The starting design was a 65-residue minibinder with three helices at its interface with the target, an Amphi-Trp domain-containing protein from Halobacteria.

Target sequence: MAEAGTDPTVIESLAVTTEDVVAAVEASDRDRRDAVLRVTPPFSPRMRARLHVEGGEGTYEGPEPIHVEPRAFVSDDVPRFPGRGAERWRSSVRDALQKRVILDTCSGRLTVRVSYLG

Starting design: PLKKIAEFVVEKFGKDYLRRYLKEGNYKMIKDHIFIAYLAAGIEKPDYLSEEELQQFIKELKKLV

Co-folded model of the target and the binder:
């Protein structure tokens, strides 16, 4: 039997703020910053994903966190961040948030529901 | 405004990672957090942050962590 909280396949849903997703997508589109949405163990059926900047992590003792690419939360229809009209673009991102996202985990891919806060 | 941004960065990302980056002198990670904090706050991102502005931000950040 797996130790409690180590199996990411127990995840059924993610909660994430809309502002975190929009900021992460913009960061990714603009300057290729290492912005991701991070799901931090221990894993349970209802998880929170939070804006995170990759690159300063040490070695994990337990299960590794899941880092979700920002665009995984957004419909393919949303164009890349423009040089102008940023507020209109940000509104389009908010209107195109996906109800489900696929997580790539060490235990395989799983589809989870997403609840957008704010 | 650098003090307000530093306060937002600490609130958004928490003290633990920021304290480590300061201790290690990982200024790249500090700069990345500033950039993303501007985006998350809806504040117009500056084109660049001068060395003087970065050092002032670091001073403010050290007070908060």
């Amino acid at each position: 039997m797996a130790e409690a909280g180590t199996d990411p396949t127990v995840i059924e849903s993610l909660a994430v703020t809309t502002e975190d997703v929009v900021a992460a997508v913009e960061a990714s589109d603009r300057d290729r910053r290492d912005a991701v949405l991070r799901v931090t163990p221990p894993f349970s059926p209802r998880m929170r994903a939070r804006l995170h900047v990759e690159g300063g992590e040490g070695t994990y003792e337990g299960p590794e966190p899941i880092h979700v690419e920002p665009r995984a939360f957004v419909s393919d229809d949303v164009p890349r961040f423009p040089g102008r009209g940023a507020e209109r673009w940000r509104s389009s991102v908010r209107d195109a948030l996906q109800k489900r996202v696929i997580l790539d985990t060490c235990s395989g891919r799983l589809t989870v529901r997403v609840s957008y806060l704010g | 405004p650098l003090k307000k941004i530093a306060e937002f960065v600490v609130e958004k990302f928490g003290k633990d990672y920021l304290r480590r980056y300061l201790k290690e002198g990982n200024y790249k990670m500090i700069k990345d957090h500033i950039f993303i904090a501007y985006l998350a706050a809806g504040i117009e991102k500056p084109d660049y942050l001068s060395e003087e502005e970065l050092q002032q931000f670091i001073k403010e950040l050290k007070k908060l962590v």

All structures and binding outcomes described here were predicted, not measured.

Binder helix 3 lay against target Glu26, Ala27, Arg33, Leu51 and Val53. Helix 1 formed a salt bridge with target Asp20, and helix 2 reached target Arg38, His52 and the Gly56 loop. Each mutant was compared with the parent sequence, the best design at that point, and its mutations were carried forward only where stated.

## Mutant 1: F13I, L39F

Binder loop residue Phe13 had contacted target Leu51, and Leu39 in helix 3 had contacted target Glu26 and Ala27. After F13I and L39F, the binder showed a predicted loss in affinity relative to the parent sequence. It could not be placed reliably on the target, so contacts offered no explanation.

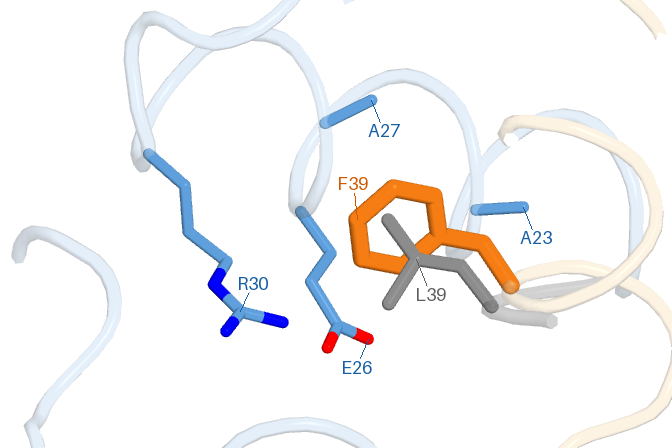
L39F is shown with the old side chain in gray, the new one in orange, and target Ala23, Glu26, Ala27 and Arg30 in blue. The close-ups each come from a single predicted structure, whose polar contacts are dashed; a bond that most other predictions lack is treated as absent in the text.

## Mutant 2: F35G

F35G removed a helix 3 ring that had rested against target Arg33. As far as predicted binding went, it was detrimental. The binding mode became uncertain; glycine probably sacrificed both contact surface and helix stability.

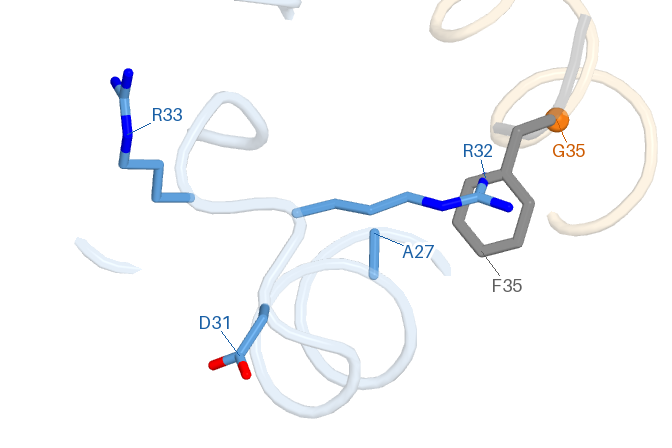
F35G is shown near target Asp31, Arg32 and Arg33.

## Mutant 3: K28A, D32P

In binder helix 3, Lys28 had no persistent target contact, while Asp32 paired with target Arg33 near the like-charged Asp34. K28A with D32P produced looser predicted binding than the parent sequence. No dependable complex emerged, leaving a lost salt bridge or helix distortion as possibilities only.

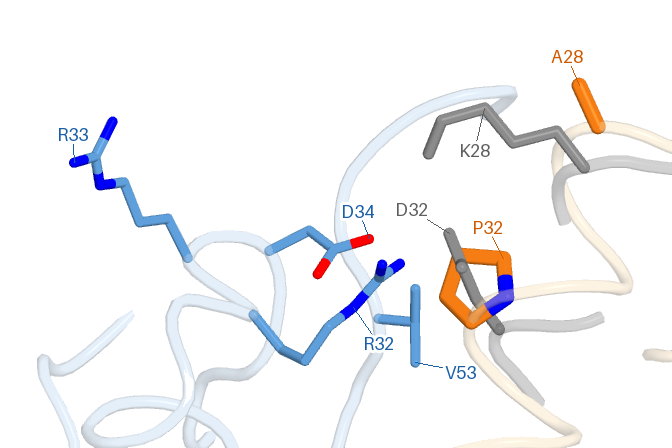
D32P and K28A are shown with target Arg32, Arg33, Asp34 and Val53.

## Mutant 4: L39F

L39F alone enlarged the helix 3 side chain facing target Glu26 and Ala27. Modelling indicated a weakened interface. The binder's position was unresolved, but a rigid ring was plausibly too bulky against the target helix, which could also account for mutant 1.

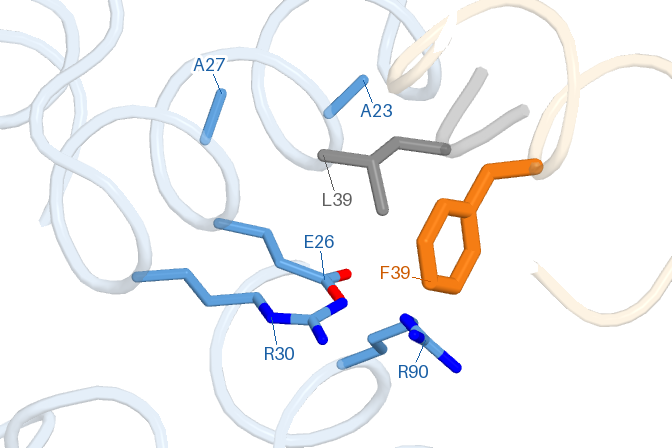
L39F is overlaid on the parent pose beside target Ala23, Glu26, Ala27 and Arg30.

## Mutant 5: K12T, K45H

Binder Lys12 in helix 1 had paired with target Asp20 and contacted Leu51; binder loop residue Lys45 lay near target Arg30. After K12T and K45H, predicted affinity fell. Placement was unreliable, although losing the salt bridge may have outweighed any relief of repulsion from Arg30.

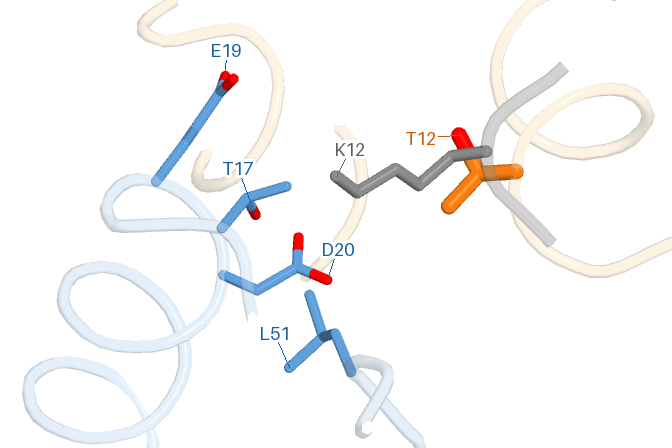
K12T is shown near target Glu19, Asp20 and Leu51.

## Mutant 6: G14D, L39I

Binder loop residue Gly14 had no stable target partner, and Leu39 lay against target Glu26 and Ala27. For predicted binding, G14D with L39I was strongly beneficial, and both were carried forward. Asp14 likewise lacked a partner, but Ile39 additionally reached target Ala23, and binder Phe13 gained target His52. A better fit of β-branched isoleucine to the target helix seemed likely, although neither mutation was tested alone.

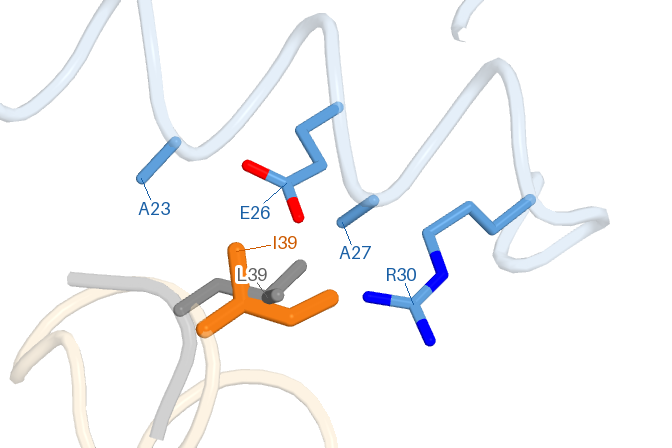
L39I is shown against target Ala23, Glu26, Ala27 and Arg30.

## Mutant 7: K45P

Binder Lys45 had only grazed target Arg30. K45P produced tighter predicted binding and entered the parent sequence. Pro45 rested against Arg30, binder Glu44 formed a salt bridge with it, and binder Met29 exchanged target Glu54 for Gly56. Proline probably removed charge repulsion and steadied the loop.

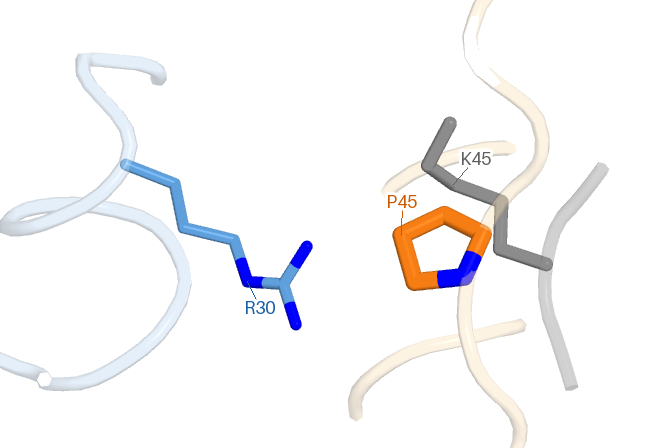
K45P is shown beside target Arg30.

## Mutant 8: M29F, F35Y

In binder helix 3, Met29 had contacted target Val53, Gly55 and Gly56, and Phe35 had contacted target Arg30 and Arg32. In the model, M29F with F35Y greatly weakened the interface. Phe29 added target Glu54 and Tyr35 hydrogen-bonded to Arg30, but binder Ile36 lost Val53. The larger side chains may have shifted the helix.

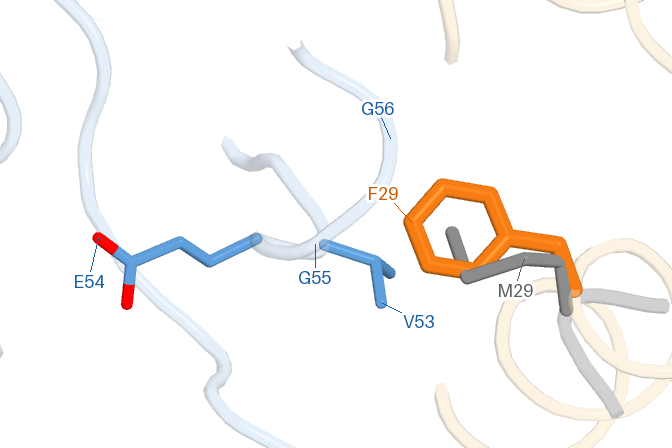
M29F is shown with target Val53, Glu54, Gly55 and Gly56.

## Mutant 9: F13L, H33L

Binder Phe13 had spanned target Leu51, His52 and Val53, and binder His33 in helix 3 also met Val53. After F13L and H33L, predicted affinity dropped sharply. Leu33 kept Val53 and binder Asp32 met target Asp34, but Leu13 retained only His52. Reduced coverage of the target strand was the likeliest cause.

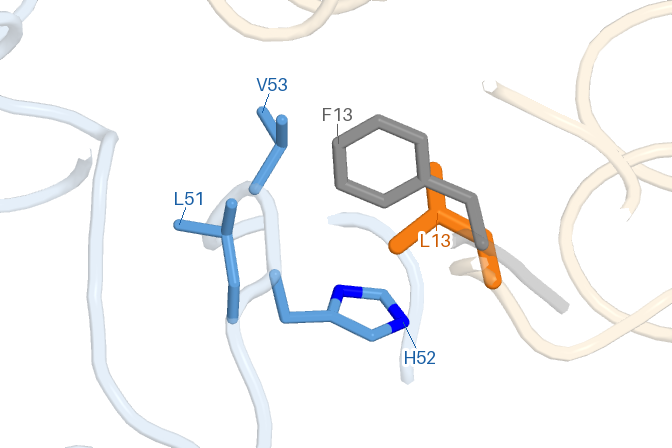
F13L is shown against target Leu51, His52 and Val53.

## Mutant 10: A40K, E44D

Binder Ala40 in helix 3 had brushed target Glu19, Ala23 and Leu51, while loop residue Glu44 paired with target Arg30. For predicted binding, A40K with E44D was highly detrimental. Asp44 kept its bridge, and Lys40 pressed on alanine's neighbours and bridged target Glu19 and Asp20, yet binder Phe13 lost target His52. Crowding or partial burial of lysine may have cost more than the ion pairs returned.

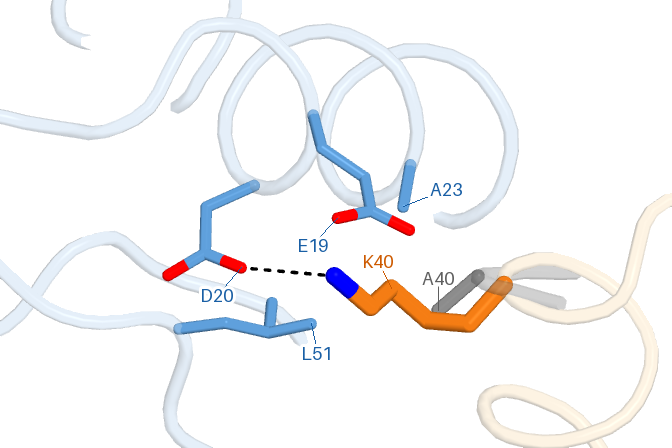
A40K is shown among target Glu19, Asp20, Ala23 and Leu51.

## Mutant 11: R20H, I36Y

Binder Arg20 in helix 2 had hydrogen-bonded to the backbone of target Gly56 and Glu57; Ile36 in helix 3 contacted target Ala35, Leu51 and Val53. R20H with I36Y produced much looser predicted binding. No clear binding mode remained. Histidine may have been too short, or tyrosine too large for the hydrophobic patch.

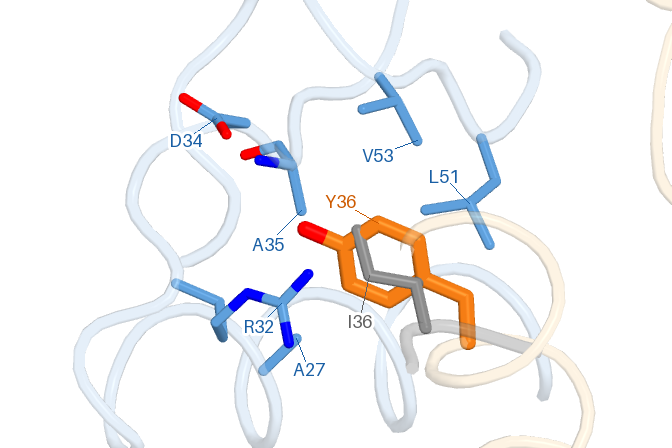
I36Y is shown near target Ala27, Ala35, Leu51 and Val53.

## Mutant 12: H33Y, E44S

Binder His33 had contacted target Val53, and binder Glu44 had bridged target Arg30. Modelling indicated that H33Y with E44S severely weakened the interface. Tyr33 still met Val53, whereas Ser44 had no lasting partner, implicating the lost salt bridge without excluding the larger ring.

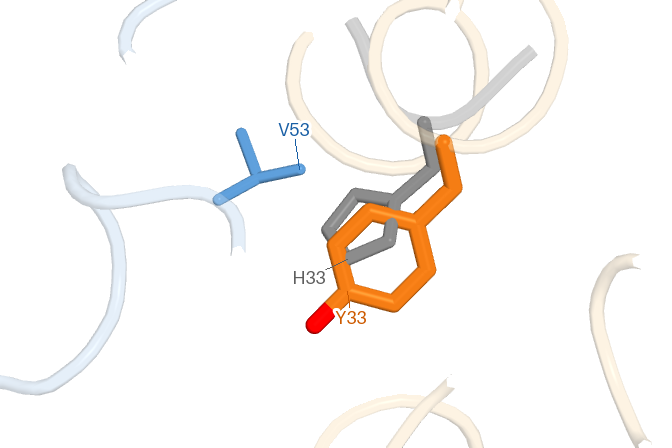
H33Y is shown beside target Val53.

## Mutant 13: D14W, P45W

In the binder loops, Asp14 had skimmed target Arg38 and Pro45 had rested on target Arg30. After D14W and P45W, the binder showed a large predicted loss in affinity. Trp14 lay against Arg38, but Trp45 scarcely reached Arg30 and binder Glu44 lost its bridge, suggesting a disturbed loop.

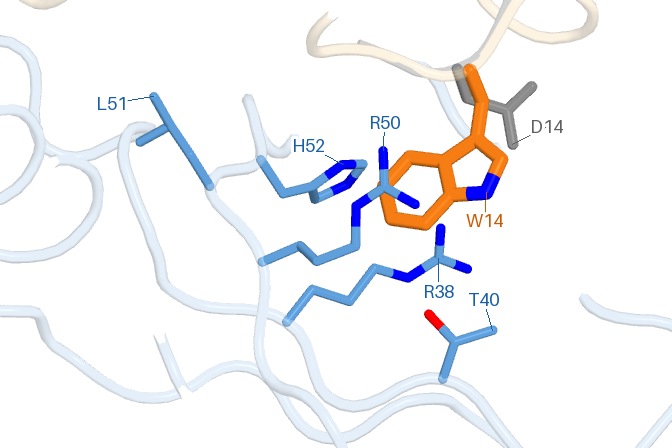
D14W is shown near target Arg38, Arg50 and His52.

## Mutant 14: K15L, V65I

Neither binder Lys15 in helix 2 nor its terminal Val65 had consistently touched the target. For predicted binding, K15L with V65I was neutral. Both replacements also stayed off the target, probably explaining the tolerance, although binder Phe13 lost target His52.

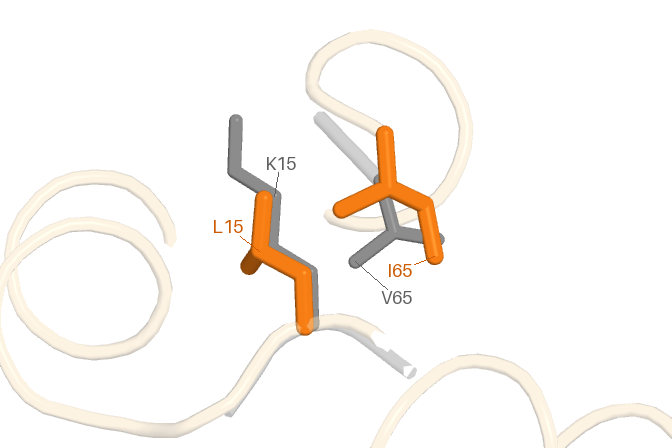
K15L and V65I are shown with no target residue close enough to draw.

## Mutant 15: F8K, Y17D

Binder Phe8 in helix 1 had grazed target Glu19, and Tyr17 in helix 2 had contacted target Glu57. F8K with Y17D produced tighter predicted binding, and both were carried forward. Lys8 paired with Glu19 and Asp17 with target Arg38. Binder Lys12 settled against target Glu19 and Leu51, although binder Arg20 and Ile36 lost target Glu57 and Val53, respectively. Better charge complementarity was the probable cause.

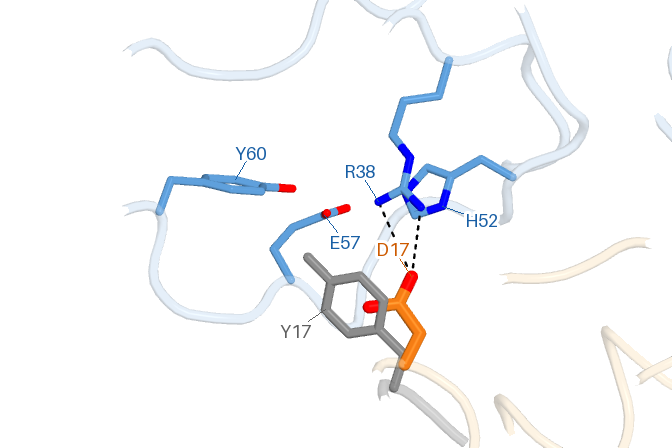
Y17D is shown with target Arg38, His52 and Glu57.

## Mutant 16: D32P, I36M

Binder Asp32 had sat near target Asp34, and binder Ile36 against target Ala27 and Leu51. In the model, D32P with I36M left the interface about as strong. Pro32 met target Val53, Met36 added target Ala35, and binder Asp14 bridged target Arg38. Proline thus appeared tolerable here, so the loss in mutant 3 may have depended on its background or on K28A.

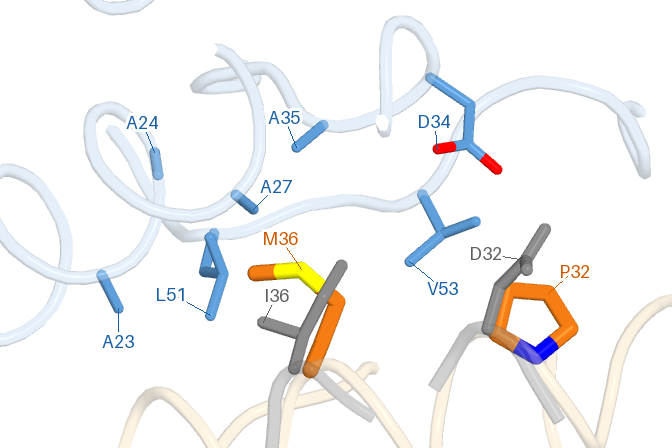
I36M and D32P are shown with target Ala27, Asp34, Ala35, Leu51 and Val53.

## Mutant 17: K8R, K12Q

Binder Lys8 had paired with target Glu19, while binder Lys12 bridged target Glu19 and Asp20 and contacted Leu51. After K8R and K12Q, predicted affinity fell steeply. Arg8 preserved its bridge, but Gln12 made only a hydrogen bond to Asp20, pointing to the lost charge at position 12.

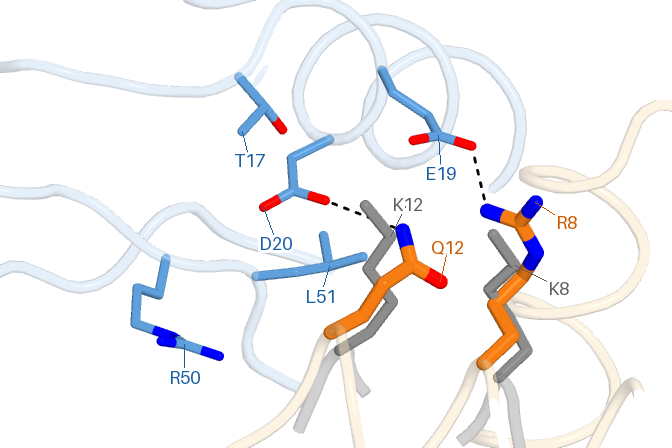
K12Q and K8R are shown near target Glu19, Asp20 and Leu51.

## Mutant 18: D14E, Y21H

Binder Asp14 had marginal contact with target Arg38, and Tyr21 in helix 2 lay on target Gly56. As far as predicted binding went, D14E with Y21H was neutral. Glu14 bridged target Arg50 and His21 kept Gly56, suggesting that either ring could cover this loop.

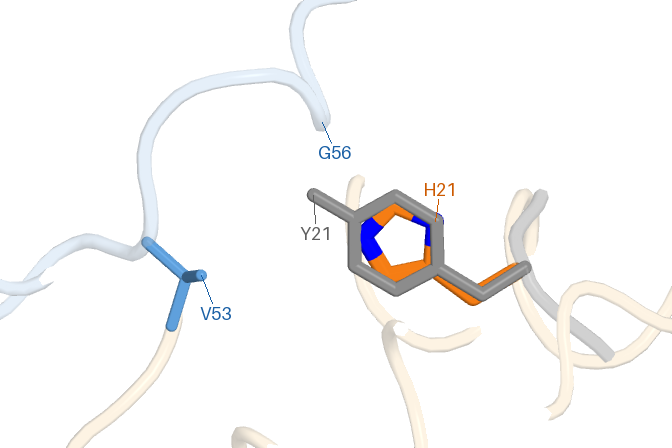
Y21H is shown beside target Val53 and Gly56.

## Mutant 19: K8L

Binder Lys8 had formed a salt bridge with target Glu19. K8L produced predicted binding equivalent to that of the parent sequence. Leu8 made no lasting contact, but binder Glu11 no longer approached the like-charged Glu19, possibly compensating. The bridge seemed dispensable, hinting that Y17D mattered more in mutant 15.

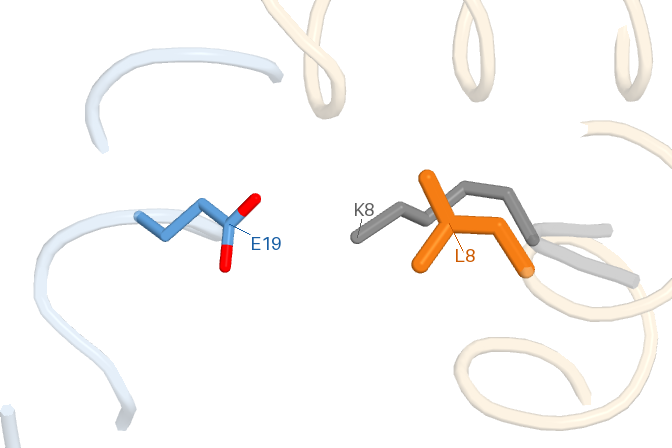
K8L is shown beside target Glu19.

## Final design and target preferences

Mutant 15 was the best design overall. It carried F8K, G14D, Y17D, L39I and K45P, had a confidently modelled interface, and was predicted to bind far better than the starting design.

Final sequence: PLKKIAEKVVEKFDKDDLRRYLKEGNYKMIKDHIFIAYIAAGIEPPDYLSEEELQQFIKELKKLV

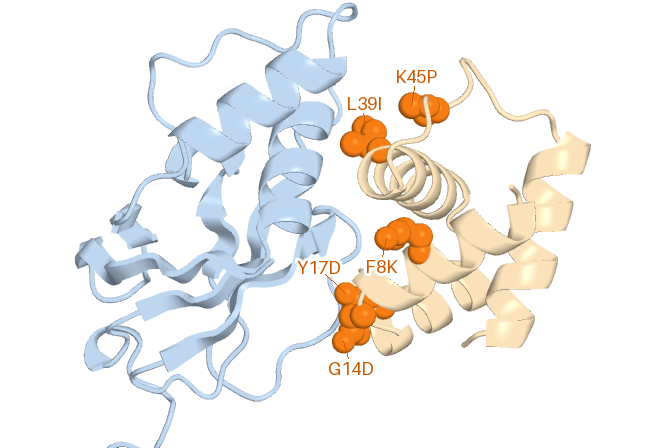
The final complex is shown with the target in pale blue, the binder in pale orange, and side chains that differ from the start as orange spheres.

The predictions favored a hydrophobic centre: binder Phe13 across target Leu51 to Val53, isoleucine or methionine at binder position 36, Ile39 against the target helix, and Phe35 alongside target Arg30 and Arg32. Around it they favored complementary charges, with binder Lys12 facing target Glu19 and Asp20, Asp17 facing target Arg38, and Glu44, supported by Pro45, facing target Arg30. Binder positions 8, 15, 21 and 65 tolerated substitution.

Single mutations argued against glycine at binder position 35, phenylalanine at 39 and lysine at 45. Paired mutations argued, less conclusively, against shrinking Phe13 or Arg20, neutralizing Lys12 or Glu44, and introducing large rings at 29, 33, 36 or 45 or lysine at 40, even where the added bulk made new contacts.